Client: An arginine stands out in a proline-rich loop of my target, a CheW-like domain-containing protein. Its sequence is MTQRAPQSDLPDSIHGYEESLDYVTIMIGEQMLGLPIGRVHDVFIANRITRVPRAPSEIVGLLNLRGRVVTAICLRKRLGRSVVEAADCNEKLELTAVGIDHEGEAYALIVDAVGEVMRLDRSTLETLPAHLDRSWSALATGVHRLDDRLLVVLDMDAVLKIDLPVAA

My starting 66-residue minibinder is PSLEELLERLMEKMDPVDRRIFERVLRYFGHYGGPSSEEDIRKLLEEFKDDYEDAVEEVLRYLESQ

Consultant: That is target Arg54, modelled in a salt bridge with binder Asp40. All structures and binding outcomes here are computed predictions, not laboratory measurements.

Client: Binder Leu44, in helix 3, grazes target Thr50. True or false: leucine 44 to glutamate boosts affinity.

Consultant: False; predicted affinity falls sharply, and no reliable bound arrangement emerges. So slight a contact hardly explains that. Perhaps the leucine supports the binder's own fold, where a charge is costly.

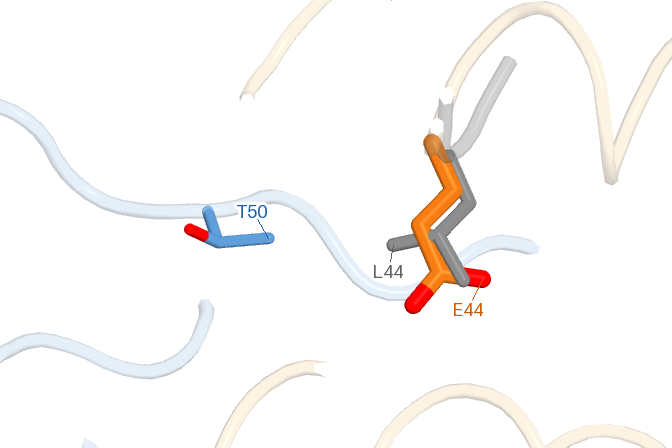
Leucine 44 to glutamate near target Thr50, with the old side chain gray, the new one orange and target residues blue. Each close-up shows one of several predicted models, with close polar atoms joined by dashes; a bond that most other predictions lack is treated as absent in the text.

Client: Binder Ile21, in helix 2, nestles against target Thr50, Leu62, Leu63, Asn64 and Val69. Is isoleucine 21 to valine favourable?

Consultant: No, it is predicted to be unfavourable. Valine loses target Leu63 and Asn64, although binder Glu47 gains a salt bridge to target Arg51. One carbon smaller, valine probably underfills this largely hydrophobic patch.

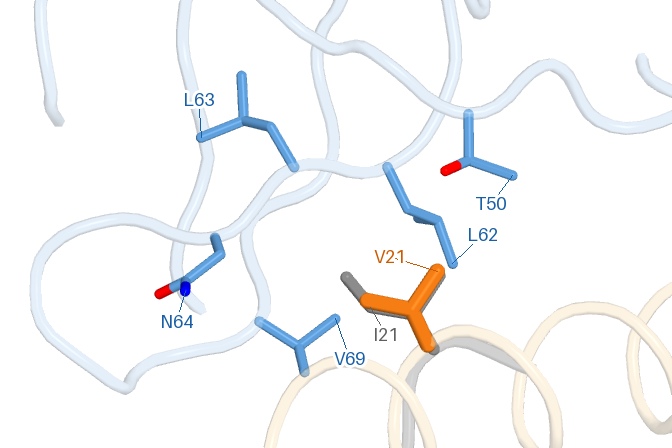
Isoleucine 21 to valine, with target Thr50, Leu62, Leu63, Asn64 and Val69.

Client: Binder Glu47, in helix 3, rests on target Thr50 and Arg51. Does the glutamate 47 to glutamine variant bind less well than the start?

Consultant: No, it is predicted to bind better and becomes the baseline. Glutamine keeps both contacts and adds a hydrogen bond to the backbone of target Arg51. Its amide offers similar reach and can donate hydrogen bonds, which may suit this loop.

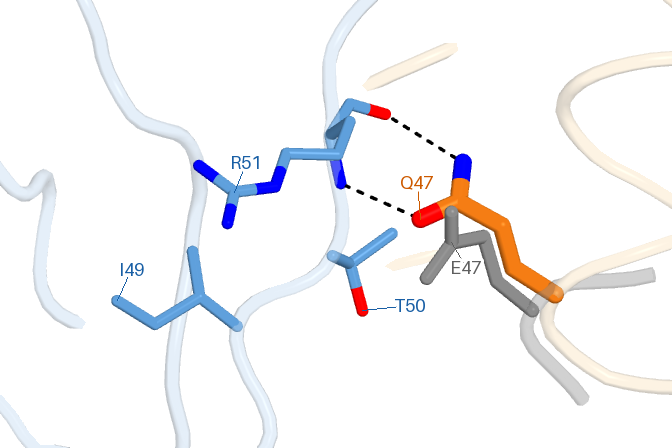
Glutamate 47 to glutamine, with target Ile49, Thr50 and Arg51.

Client: Binder Val17, in helix 2, touches target Asn64 and Gly67. Does valine 17 to isoleucine gain or lose affinity?

Consultant: Neither; computed affinity is conserved, so valine stays. Isoleucine also reaches target Arg68 and Val69, but extra contact at this edge apparently adds little.

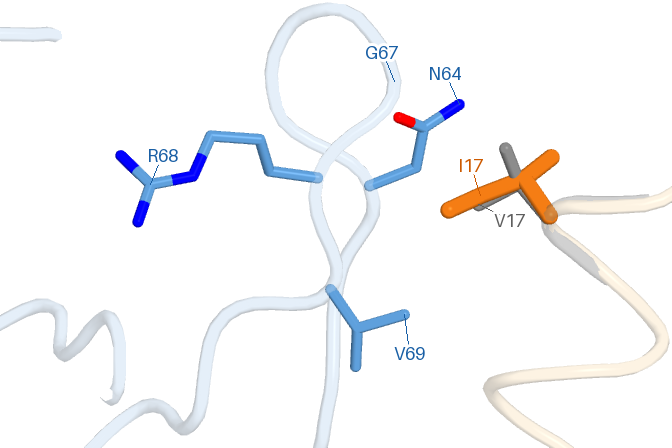
Valine 17 to isoleucine, with target Asn64, Gly67, Arg68 and Val69.

Client: Binder Tyr28, in helix 2, lies against target Val52, Leu164 and Pro165. True or false: tyrosine 28 to arginine raises affinity.

Consultant: False; modelled affinity drops steeply. Arginine retains only Val52, and binder His31 loses its hold on target Asp163, Leu164 and Pro165. A charge probably suits this nonpolar surface poorly.

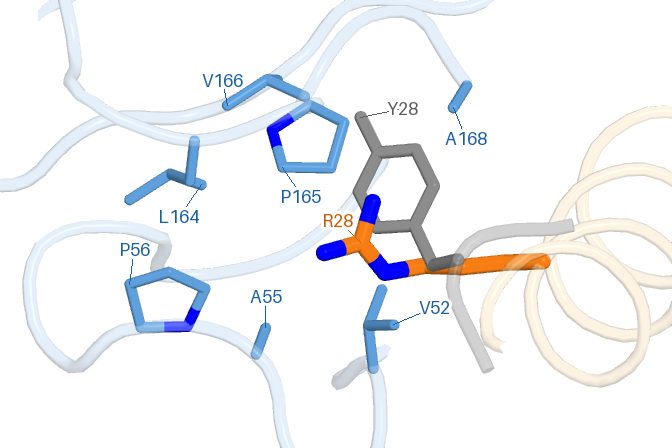
Tyrosine 28 to arginine, with target residues including Val52, Leu164 and Pro165.

Client: Binder Arg20, in helix 2, hydrogen-bonds to the backbone of target Gly67. Is arginine 20 to tyrosine a favourable mutation?

Consultant: No, it is strongly unfavourable in the predictions, which cannot place the binder with confidence. A rigid ring may be unable to reproduce the bond made by long, flexible arginine.

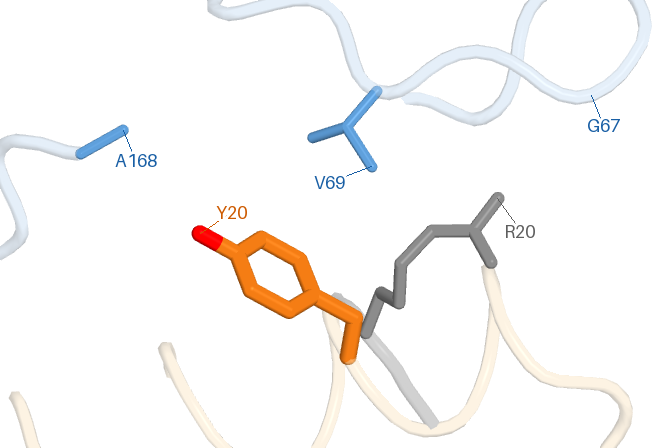
Arginine 20 to tyrosine, with target Gly67, Val69 and Ala168.

Client: Binder Tyr32, in helix 2, contacts target Arg54, Ala55, Pro56 and Asp163, hydrogen-bonding to that aspartate's backbone. Does tyrosine 32 to phenylalanine weaken binding?

Consultant: No, the variant is expected to bind about as well. It loses Asp163 but keeps the other contacts, suggesting that the hydroxyl is dispensable. The baseline keeps tyrosine.

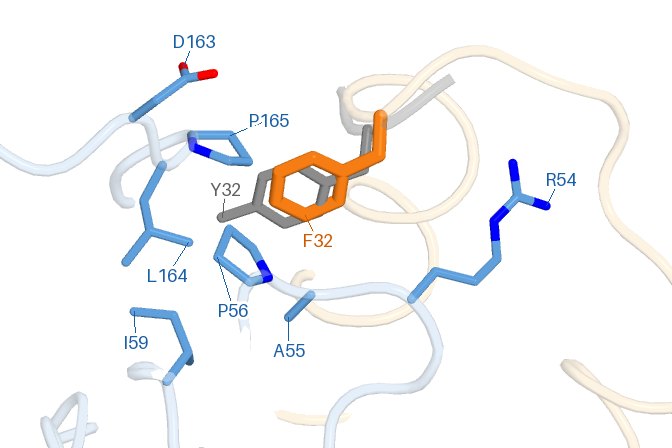
Tyrosine 32 to phenylalanine, with target Arg54, Ala55, Pro56 and Asp163.

Client: Back at binder Tyr28, against target Val52, Leu164 and Pro165, does tyrosine 28 to methionine gain or lose affinity?

Consultant: It gains predicted affinity and joins Gln47 in the baseline. Methionine keeps target Val52 and Pro165, trading Leu164 for Ile59 and Leu62. A nonpolar, nonaromatic chain probably fits this surface better than a bulky ring.

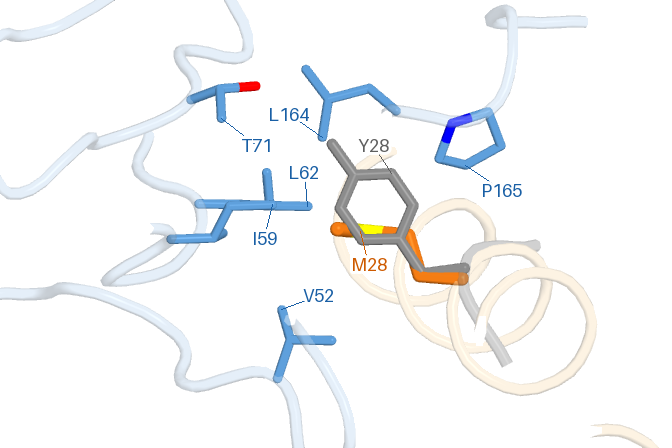
Tyrosine 28 to methionine, with target Val52, Ile59, Leu62, Leu164 and Pro165.

Client: Binder Val17 still touches target Asn64 and Gly67. True or false: valine 17 to isoleucine boosts affinity on this baseline.

Consultant: False; predicted affinity stays level. Isoleucine adds target Arg68, again without evident benefit, so valine remains.

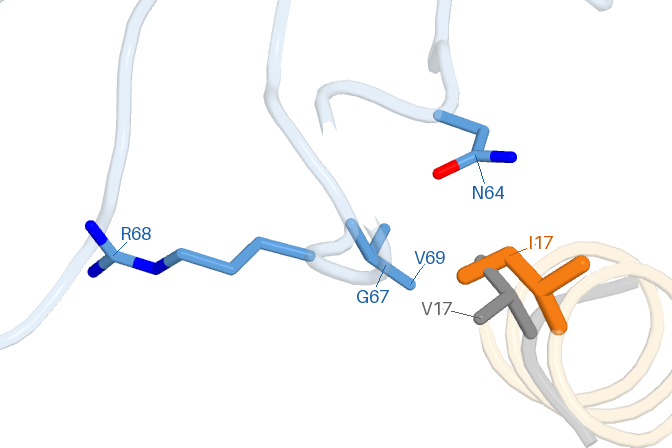
Valine 17 to isoleucine, beside target Asn64, Gly67, Arg68 and Val69.

Client: Binder Lys43, in helix 3, leans on target Pro53. Is lysine 43 to glutamate favourable?

Consultant: It is computed to be neutral, and lysine stays. Glutamate touches the same proline, so the contact probably depends on the side chain's carbons more than its charge.

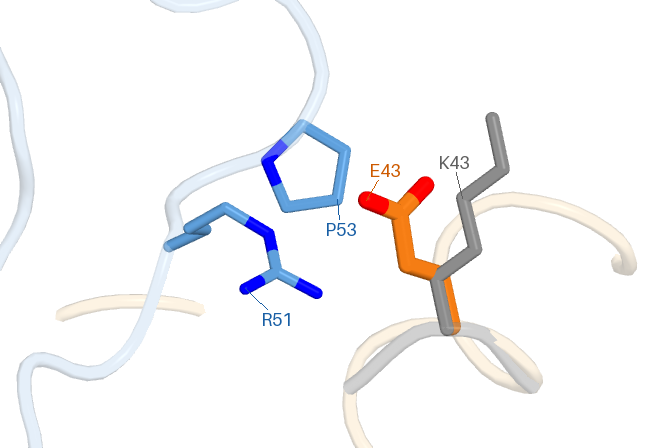
Lysine 43 to glutamate, with target Arg51 and Pro53.

Client: Binder Ile21 still sits among target Thr50, Leu62, Leu63, Asn64 and Val69. Does the isoleucine 21 to asparagine variant bind less well?

Consultant: Yes, far less well by prediction, with no dependable docking. Burying a polar amide here is probably costly. Together with the valine result, this suggests that both size and hydrophobicity matter.

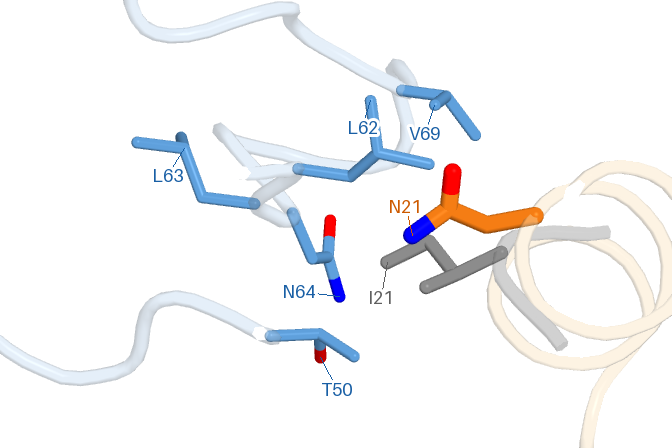
Isoleucine 21 to asparagine, overlaid on the earlier design's pose, with target Thr50, Leu62, Leu63, Asn64 and Val69.

Client: Binder Met28 meets target Val52, Ile59, Leu62 and Pro165. Does methionine 28 to leucine gain or lose affinity?

Consultant: Neither; modelled affinity holds, and methionine stays. Leucine exchanges target Ile59 and Leu62 for Leu164, which binder His31 releases. Binder Arg24 gains target Pro165 and Ala167, and binder Tyr32 gains target Val52. The site seems to accommodate either nonpolar chain by rearranging.

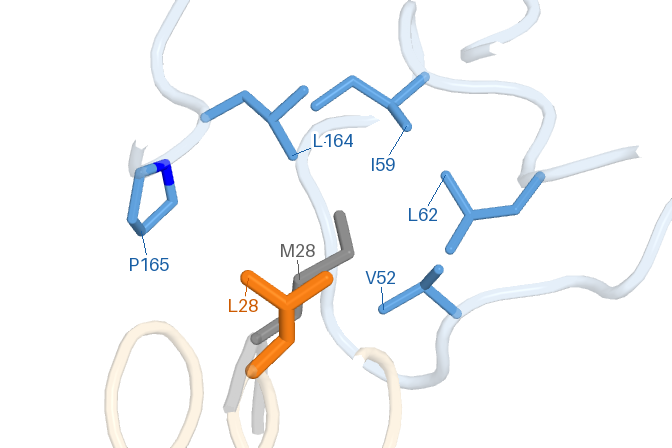
Methionine 28 to leucine, with target Val52, Ile59, Leu62, Leu164 and Pro165.

Client: Binder Arg27, in helix 2, only brushes target Ala168. True or false: arginine 27 to glycine increases affinity.

Consultant: False; expected affinity is about the same, so arginine remains. Glycine makes no lasting target contact, and nearby contacts shift. The arginine probably contributes little to the interface.

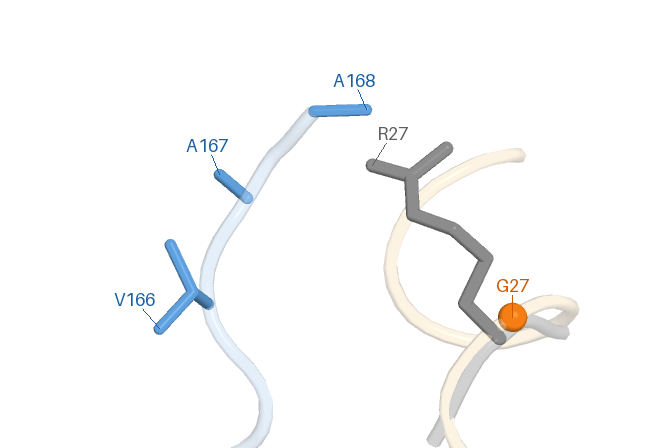
Arginine 27 to glycine, with target Val166, Ala167 and Ala168.

Client: Binder Gln47 rests on target Thr50 and Arg51, hydrogen-bonding to the latter's backbone. Is glutamine 47 to aspartate favourable?

Consultant: No, the prediction is unfavourable. Aspartate keeps Thr50 and the hydrogen bond, and forms a salt bridge with Arg51, but no longer lies snugly against it. The charge pair apparently cannot make up for a shorter chain.

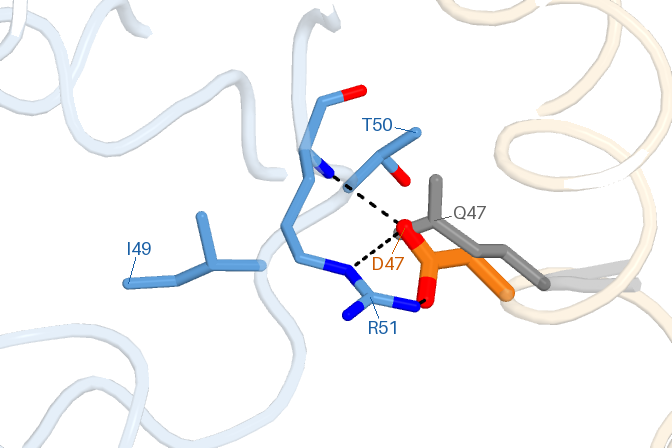
Glutamine 47 to aspartate, with target Ile49, Thr50 and Arg51.

Client: Binder Phe29, in helix 2, presses on target Pro53. Does the phenylalanine 29 to methionine variant bind less well?

Consultant: No, it is predicted to bind better and becomes the baseline. Methionine keeps that contact, while binder Val25 gains target Leu62. Flexibility may help the helix settle, but the Val25 contact also appears in variants that do not improve, so the cause is unclear.

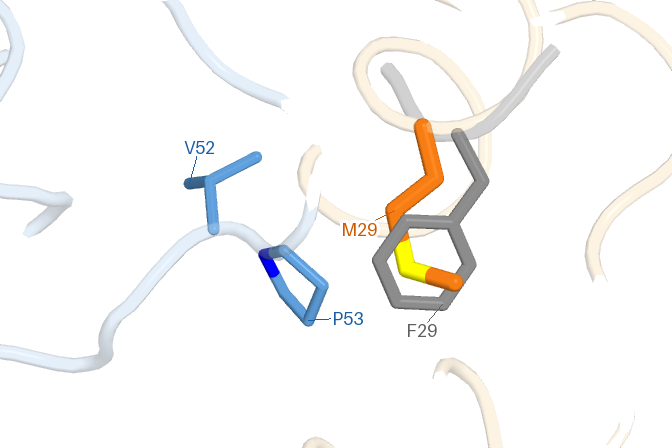
Phenylalanine 29 to methionine, with target Val52 and Pro53.

Client: Binder Ser36, in a loop, skims target Arg54. Does serine 36 to asparagine gain or lose affinity?

Consultant: Neither; computed affinity is conserved. Asparagine finds no consistent target partner, suggesting a peripheral position. Serine stays.

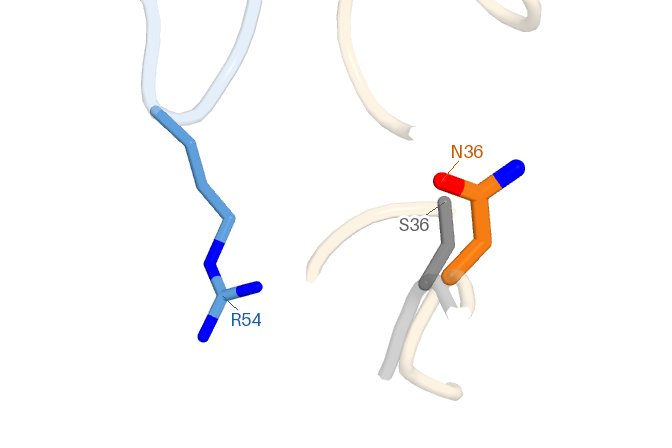
Serine 36 to asparagine, with target Arg54.

Client: Binder Arg24, in helix 2, lies across target Leu62 and Val69 and forms a salt bridge with Glu105. True or false: arginine 24 to threonine boosts affinity.

Consultant: False; predicted affinity stays level, and arginine is retained. Threonine keeps only Leu62, so the salt bridge apparently adds little, perhaps because water competes for both charges.

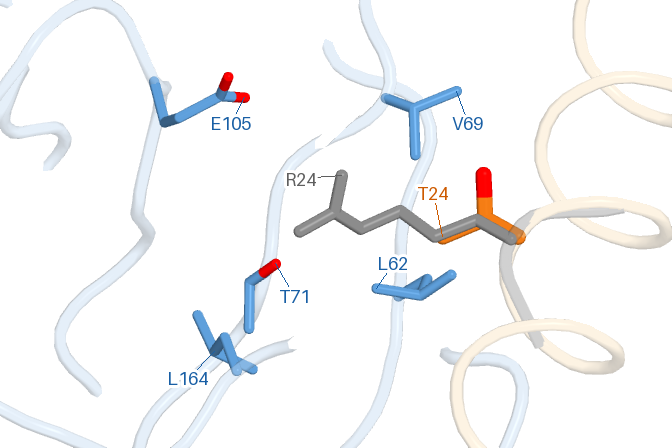
Arginine 24 to threonine, with target Leu62, Val69 and Glu105.

Client: Which design is best overall?

Consultant: The one combining glutamate 47 to glutamine, tyrosine 28 to methionine and phenylalanine 29 to methionine. It is predicted to bind far better than the start, with a confidently modelled interface. Its sequence is PSLEELLERLMEKMDPVDRRIFERVLRMMGHYGGPSSEEDIRKLLEQFKDDYEDAVEEVLRYLESQ

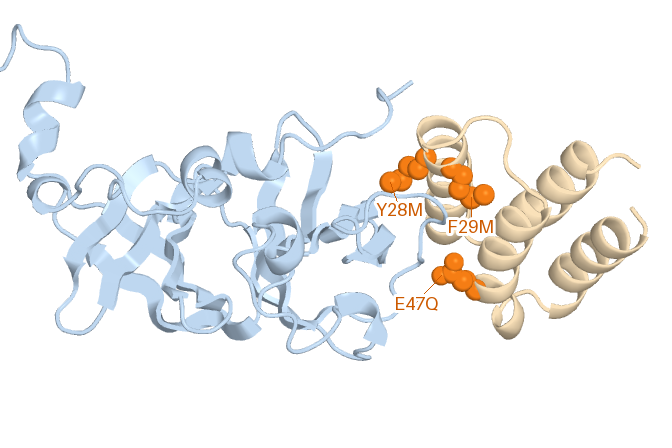
The final complex, with the target pale blue, the binder pale orange and side chains that differ from the start as orange spheres.

Client: What does this target want from a binder?

Consultant: The predictions favour a well-fitted hydrophobic face on binder helix 2: isoleucine at 21 against the target strands bearing Leu62 and Val69, methionine or leucine at 28 near target Val52 and Pro165, and methionine at 29 on target Pro53. Around it, they favour long side chains that hydrogen-bond to the target's backbone, binder Arg20 to target Gly67 and binder Gln47 to target Arg51. Tyrosine or phenylalanine serves at binder position 32. Binder Asp40 still pairs with target Arg54, though no variant tests its worth.

They disfavour a smaller or polar residue at binder position 21, arginine at 28, tyrosine at 20, glutamate in place of Leu44, and an acid at 47. The mutations at 17, 24, 27, 36 and 43 make little predicted difference, and an extra contact or salt bridge alone is no assurance of stronger modelled binding.